The target is the sporulation and cell division repeat protein from Leptospira interrogans.

Target sequence: MNSKESISGVNGDSKILYPPQAGETNYLVVVGTSDSLQAVGLGKRILMARNEFKGRIFRSSKGELYLGYFYSEEEAKEALEKIQPLNDPLFHSAKVRALKL

Starting binder sequence: MKVKLKEKIIGLFPGDDDDLTPIIELYEYKGKNYLAWFYVYKNKDEYEDDDEYYVKDGNLVSTKNPIIQIVDKKYTLKQHEKKIEKLIIKINQ

This is the structural model for those sequences.
Amino acid sequence: MNSKESISGVNGDSKILYPPQAGETNYLVVVGTSDSLQAVGLGKRILMARNEFKGRIFRSSKGELYLGYFYSEEEAKEALEKIQPLNDPLFHSAKVRALKL
Amino acid sequence: MKVKLKEKIIGLFPGDDDDLTPIIELYEYKGKNYLAWFYVYKNKDEYEDDDEYYVKDGNLVSTKNPIIQIVDKKYTLKQHEKKIEKLIIKINQ
Repeated sequence: MNSKESISGVNGDSKILYPPQAGETNYLVVVGTSDSLQAVGLGKRILMARNEFKGRIFRSSKGELYLGYFYSEEEAKEALEKIQPLNDPLFHSAKVRALKL
Repeated sequence: MKVKLKEKIIGLFPGDDDDLTPIIELYEYKGKNYLAWFYVYKNKDEYEDDDEYYVKDGNLVSTKNPIIQIVDKKYTLKQHEKKIEKLIIKINQ
């Protein structure tokens, strides 16, 4: 159980802030990692550099790294801009993917 | 026709020790998509599905149906996925 003292606000300590929404177009920032170990490693680098992405970091079973879920293309593009300067070519080549459910 | 699990997406929470890992699964059946979103107890950066996972709270959502909440604390991940498949078939009868 998390301590009540670690609950700071609406979004500060939540484990998942933004789940995918059925019936809507959702957006992901996709980092083209090749396996799960690489996805976990780069995911940790995102979290360490940008703590605001806590709860938004996912991997696919095929080894891709995702940031999301975003509910507008603008939100996803803002997130993309924040990770592109991180020190890895895969962050530079990351892209937004629309996911229609 | 059979239910297909098309994508499994696993949450990553490095640094904080929370025993819950979110899992998001995309299923397809008869040309429709279904989104299951649930938590399992074995988290961290595990890369394998195994029978030691336990599901806590689950949701099944379709593009045409309301959210159907699946709550069961005693299923393994594999058992839970089979239950989702059966539910998808049942709601399409």

Every structure and every change in binding described here comes from computation, not measurement.

Does G11Q/V61Q confer improved recognition of the target? Yes, predicted recognition improves. G11, in the binder's first strand, only grazes target I57 and F58, whereas glutamine lies against F58 and hydrogen-bonds to the backbone of target G55. In the fourth strand, V61Q gives up a contact with target A22. The new hydrogen bond is a plausible source of the gain, though the pose also shifts, rearranging other contacts. Both mutations enter the working design.

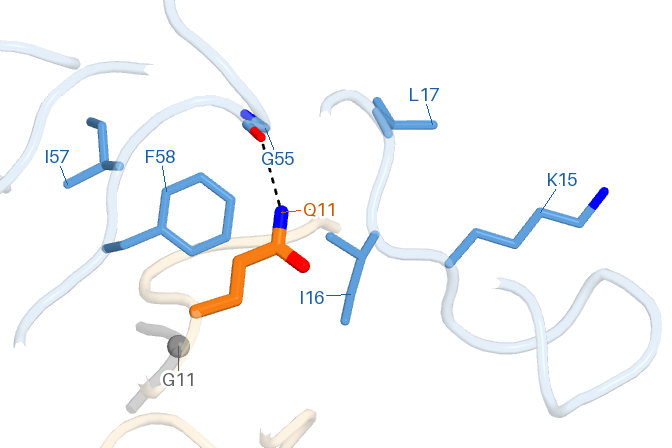
G11Q beside target G55, I57 and F58, with the old side chain in gray, the new one in orange and target residues in blue. In every panel, a dashed line is a polar contact in that particular model; the text goes by what most predictions agree on, which may be fewer bonds.

Compared with the working design, does the D57E/Q69E/H80M version bind better? Yes, modelled binding has improved. Binder positions 57 and 80 make no lasting target contact before or after, and E69 only brushes target N11. Elsewhere, binder E7, Y47 and D49 gain packing against target Y66, L37 and S61, respectively, so the benefit may be indirect. All three mutations are carried forward.

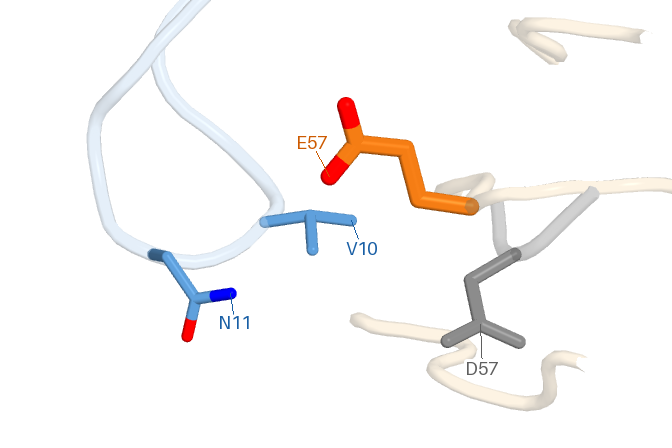
D57E with target V10 and N11.

Is binding preserved, improved or reduced following I10V/E46D/Q61E? It is predicted to be reduced. In the first strand, valine keeps isoleucine's backbone hydrogen bond and packing with target R59. The binder's loop residue 46, however, loses its backbone hydrogen bond to R59, and position 61 loses a contact with target A22 that Q61 makes in this model. Binder E7 and D49 also lose the packing they just gained. No single cause stands out, and the working design stays as it is.

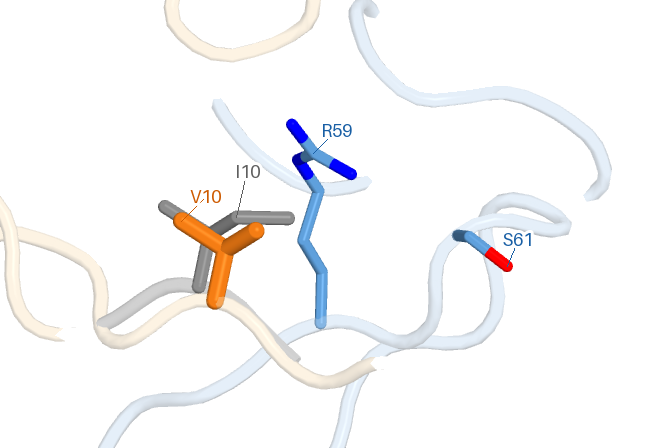
I10V with target R59 and S61.

Judging the L12I/L26F/E57Y variant, does binding drop? Yes, in the prediction it drops. Binder L12, just past the first strand, nestles among target V40, I57, F58 and R59 and pairs its backbone with I57. Isoleucine keeps all of this. Binder F26 adds target P20 to the old contact with L101, and binder Y57 grazes target I7 and N11. Apart from binder E7 slipping off target Y66, the contacts offer little explanation. The mutations are set aside.

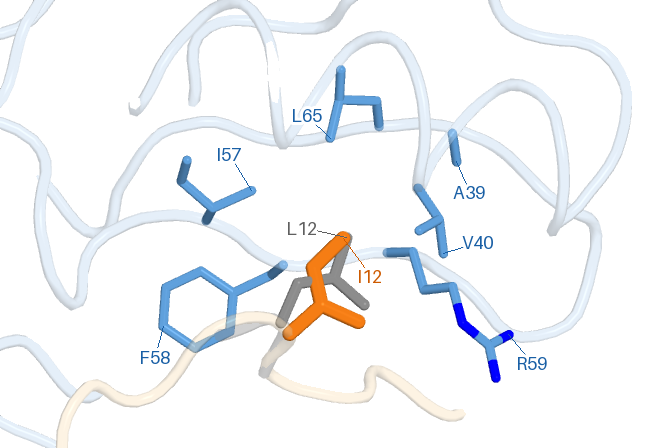
L12I amid target V40, I57, F58 and R59.

If we introduce D17P/I67K, should we expect the binder to improve? No, expect a decline. D17, in a binder loop, rests against target K15 and forms a salt bridge with it. Proline has no charge to offer and loses touch altogether, which may account for part of the cost. Binder position 67 stays clear of the target, while binder E7 and Y47 lose packing on target Y66 and L37. Neither mutation is kept.

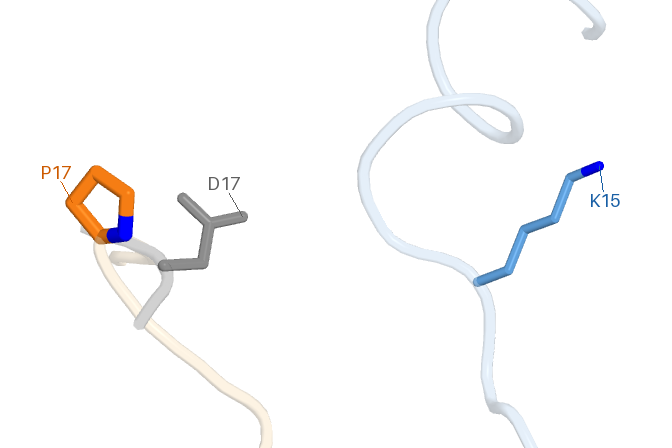
D17P near target K15.

Does I9L/D17Y/Y47F improve recognition of the target? No, computed recognition worsens. Binder I9 lies on the aromatic rings of target F58 and Y66, and leucine extends that contact to S60 and Y69. But binder Y17 trades the K15 salt bridge for packing on target S14 and K15, and F47, lacking tyrosine's hydroxyl, leaves target S36 and L37. The pose shifts, and binder D49 loses its salt bridge to target R59 as E7 gains one to target R97. The wider packing apparently cannot cover the losses, and the working design is unchanged.

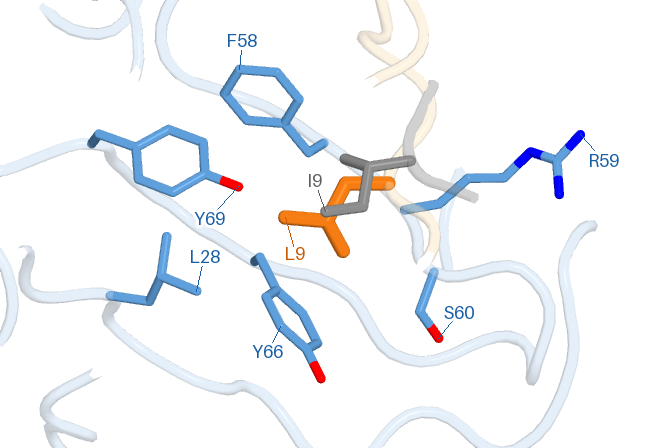
I9L with target F58, S60, Y66 and Y69.

Against the working design, has the Q11L/L12Y version improved binding? No, predicted binding has declined sharply, and the binder can no longer be placed reliably on the target. We can therefore reason only from the old contacts. Leucine cannot make the side-chain hydrogen bond from binder Q11 to target G55, and tyrosine may be too bulky for the site L12 fills between target V40 and the strand carrying I57. Either could be responsible, and both are discarded.

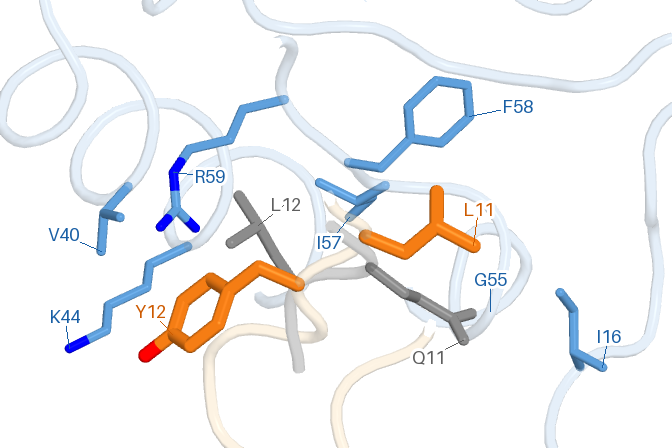
The site of L12Y and Q11L, with target V40, G55, I57, F58 and R59.

Following K8E/P22E/E57I, is binding preserved, improved or reduced? Greatly reduced, according to the model. Binder position 8 keeps its backbone hydrogen bond to target S61 despite the charge reversal. P22, in the binder's second strand, sits against target I16, but glutamate abandons it and only skims F58, suggesting that a charge suits this nonpolar spot poorly. Binder I57 picks up target I7, yet the pose shifts and binder I24 comes off target F58, among other losses. The set is dropped.

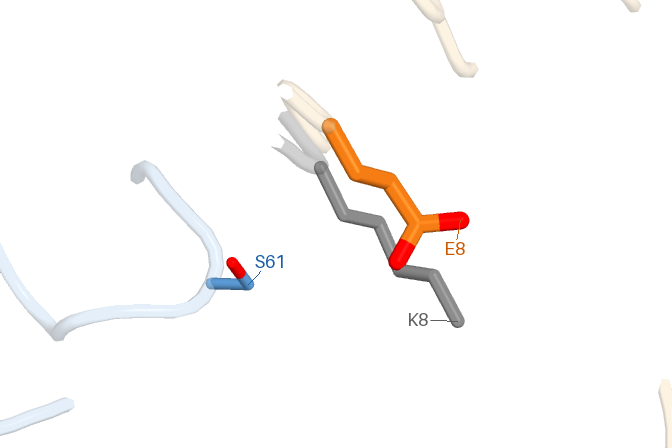
K8E beside target S61.

And K8N/I9M/N59L: does binding drop? Yes, the prediction shows a steep drop. Binder N8 still hydrogen-bonds to target S61, though the backbone-to-backbone pairing is gone. M9 keeps target F58 and Y66 and reaches L28 and Y69, while binder L59 brushes target E5 and S6. As with I9L, broader contact at position 9 comes with a shifted pose and a broken salt bridge between binder D49 and target R59. Strand alignment may matter more than added contact. The working design stands.

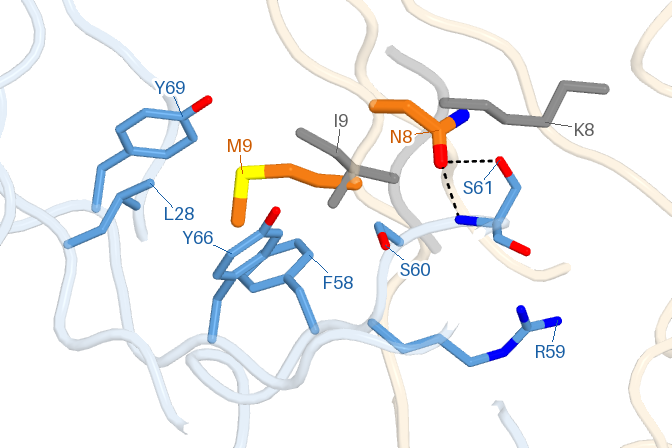
I9M and K8N with target F58, S60, S61, Y66 and Y69.

Should we expect a better binder if we introduce E7I/I10Q/F13L? No, expect a large decline, with no dependable bound structure. In the working design, binder E7 hydrogen-bonds to target Y66, I10 lies along target R59, and the loop residue F13 covers target V40, G43, K44 and L47 on a helix, plus I57. The mutations remove a polar group, make a nonpolar side chain polar and replace a broad aromatic ring. Any of these could destabilize the interface, and none is retained.

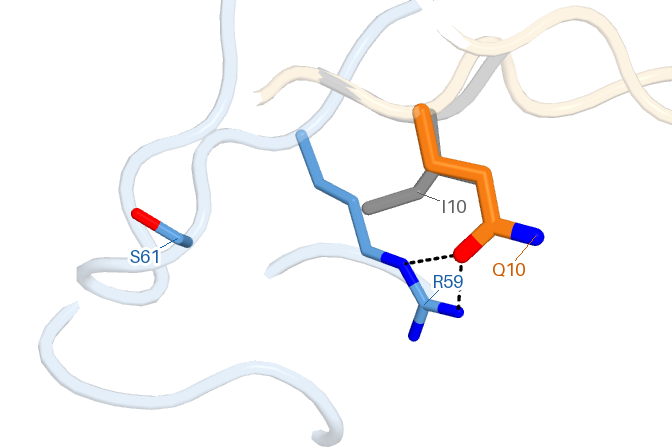
The site of I10Q, with target R59 and S61.

Does L20T/Y39L/E46D confer better recognition? Yes, recognition is predicted to improve. Y39, in the binder's third strand, packs against target S14 and K15 and hydrogen-bonds to the backbone of K15 and I16, whereas leucine only grazes N11 and K15. Binder T20 loses a faint contact with target K15, and D46 swaps its backbone hydrogen bond to target R59 for a light touch on V40 and R59. These thinner contacts do not explain the gain, and E46D has already appeared in a losing combination. All three join the working design.

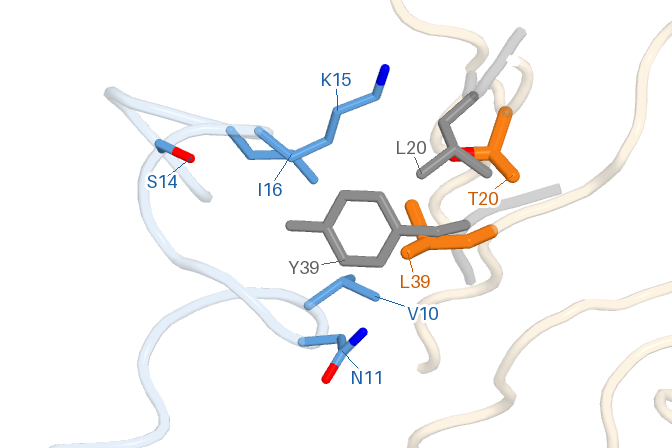
Y39L and L20T with target N11, S14, K15 and I16.

Does the K6L/L26G/F38R version bind better than the updated working design? No, computed binding has fallen a long way. L26, in the binder's second strand, rests on L101 at the end of the target, and glycine has no side chain to do so. Binder N33 also loses its hydrogen bond to the backbone of neighboring target K100. Binder positions 6 and 38 stay out of contact, although glycine in a strand or arginine in place of phenylalanine could unsettle the binder's own fold. The mutations go no further.

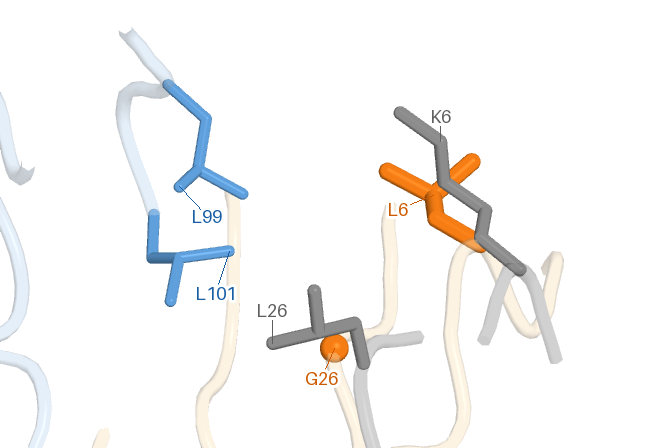
L26G and K6L with target L99 and L101.

Is binding preserved, improved or reduced after K8Q/D17E/K64E? The model says reduced. Binder Q8 maintains the backbone pairing with target S61. Binder position 17 no longer holds the target steadily in this working design, and glutamate does not change that. The charge reversal at the binder's loop position 64 costs only a glancing contact with target S3. The contacts leave the decline largely unexplained, and the working design is retained.

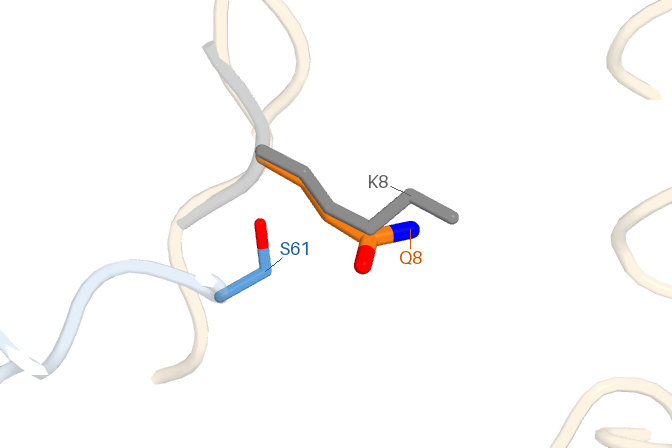
K8Q beside target S61.

What about L39Y/K64D: does binding drop? Yes, it is predicted to drop heavily. The restored binder Y39 packs on target K15 and I16 but does not recover its earlier hydrogen bonds, and binder D64 loses the light contact with target S3. The links from binder N33 to target K100 and from binder D49 to target R59 both disappear. An acid at position 64 features in this decline and the previous one, so it is suspect, though never tested alone. The binder keeps L39 and K64.

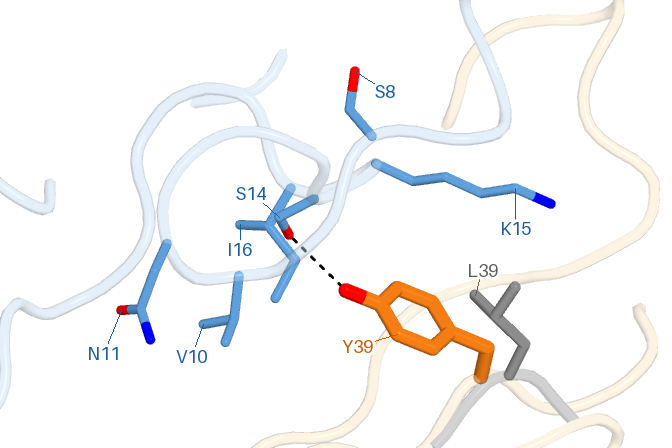
L39Y with target N11, S14, K15 and I16.

If we introduce E7K/I10T/D49E, is improvement expected? No, a large decline is expected. Binder E7 sits near the like-charged target E64, so lysine might look attractive, but it loses both the hydrogen bond and the packing with Y66 and merely brushes target L99. Binder T10 keeps the backbone pairing with target R59 and trades packing for a hydrogen bond, while the longer binder E49 forfeits the R59 salt bridge. The pose shifts, and binder L12 leaves target F58. Weakened anchoring at Y66 and R59 is a likely cause, and the set is rejected.

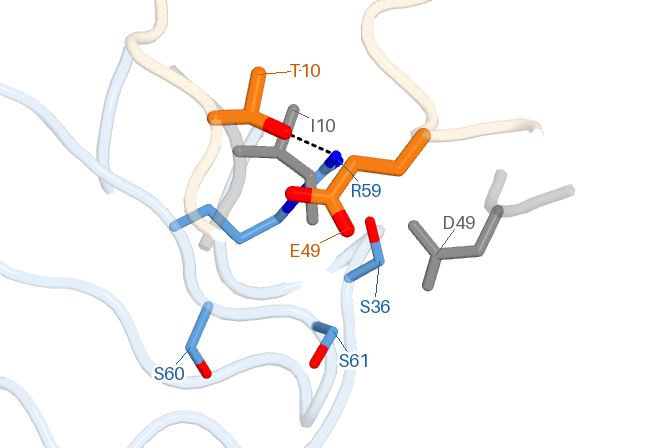
I10T and D49E with target R59, S60 and S61.

Does W37L/E57P/Q61M improve recognition of the target? No, modelled recognition worsens. W37, in the binder's third strand, lies against target I16, whereas the smaller leucine contacts target I7 instead. Binder P57 loses glutamate's contact with target N11 and may strain the fourth strand, since proline cannot donate a backbone hydrogen bond. Binder position 61 stays out of contact. Binder T20 gains a hydrogen bond to target K15, but the mutations are not adopted.

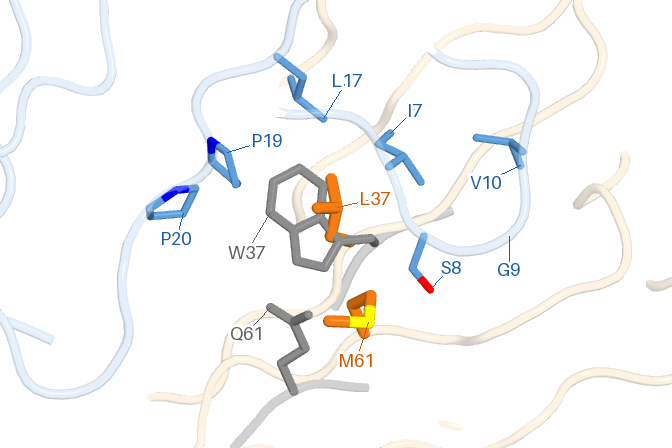
W37L and Q61M with target I7, P19 and P20.

The best design overall is the working design from round 11, carrying G11Q/L20T/Y39L/E46D/D57E/V61Q/Q69E/H80M. It is predicted to bind far better than the starting binder, with a confidently modelled interface.

Final binder sequence: MKVKLKEKIIQLFPGDDDDTTPIIELYEYKGKNYLAWFLVYKNKDDYEDDDEYYVKEGNLQSTKNPIIEIVDKKYTLKQMEKKIEKLIIKINQ

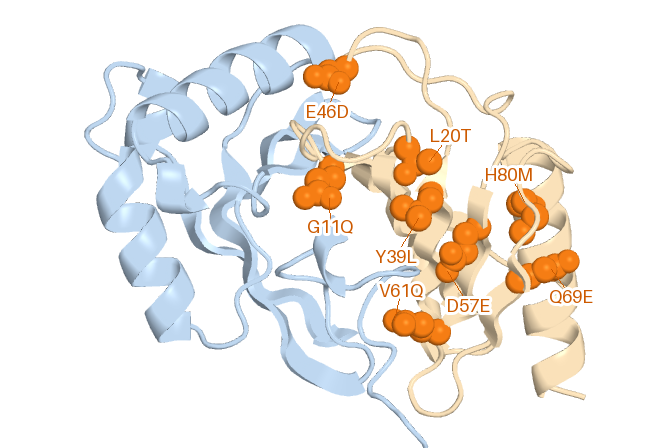
The whole final complex, with the target in pale blue, the binder in pale orange and side chains that differ from the start as orange spheres.

What does this target want from a binder? Since mutations always came in groups, individual preferences are inferences. The predictions favor a strand running alongside the target's own, with the backbones of binder residues 8, 10 and 12 paired to target S61, R59 and I57. Along it, they favor glutamate at 7 to hydrogen-bond with target Y66, isoleucine at 9 and 10 to pack on F58 and R59, and glutamine at 11 to reach the G55 backbone. Binder L12 and F13 then supply nonpolar cover between that target strand and the helix bearing V40.

Around this core, the predictions favor nonpolar side chains: binder P22 and W37 on target I16, I24 and L35 on target P20, and L26 on target L101. Binder Y47 against target L37, the salt bridge from D49 to target R59 and the hydrogen bond from N33 to target K100 complete the rim.

The predictions discourage combinations that replace binder E7, put a polar residue at 10, a bulky ring at 12, a charge at 22, glycine at 26 or an acid at 64. They also caution against chasing extra contact, since wider packing at positions 9, 26 and 39 accompanied weaker predicted binding.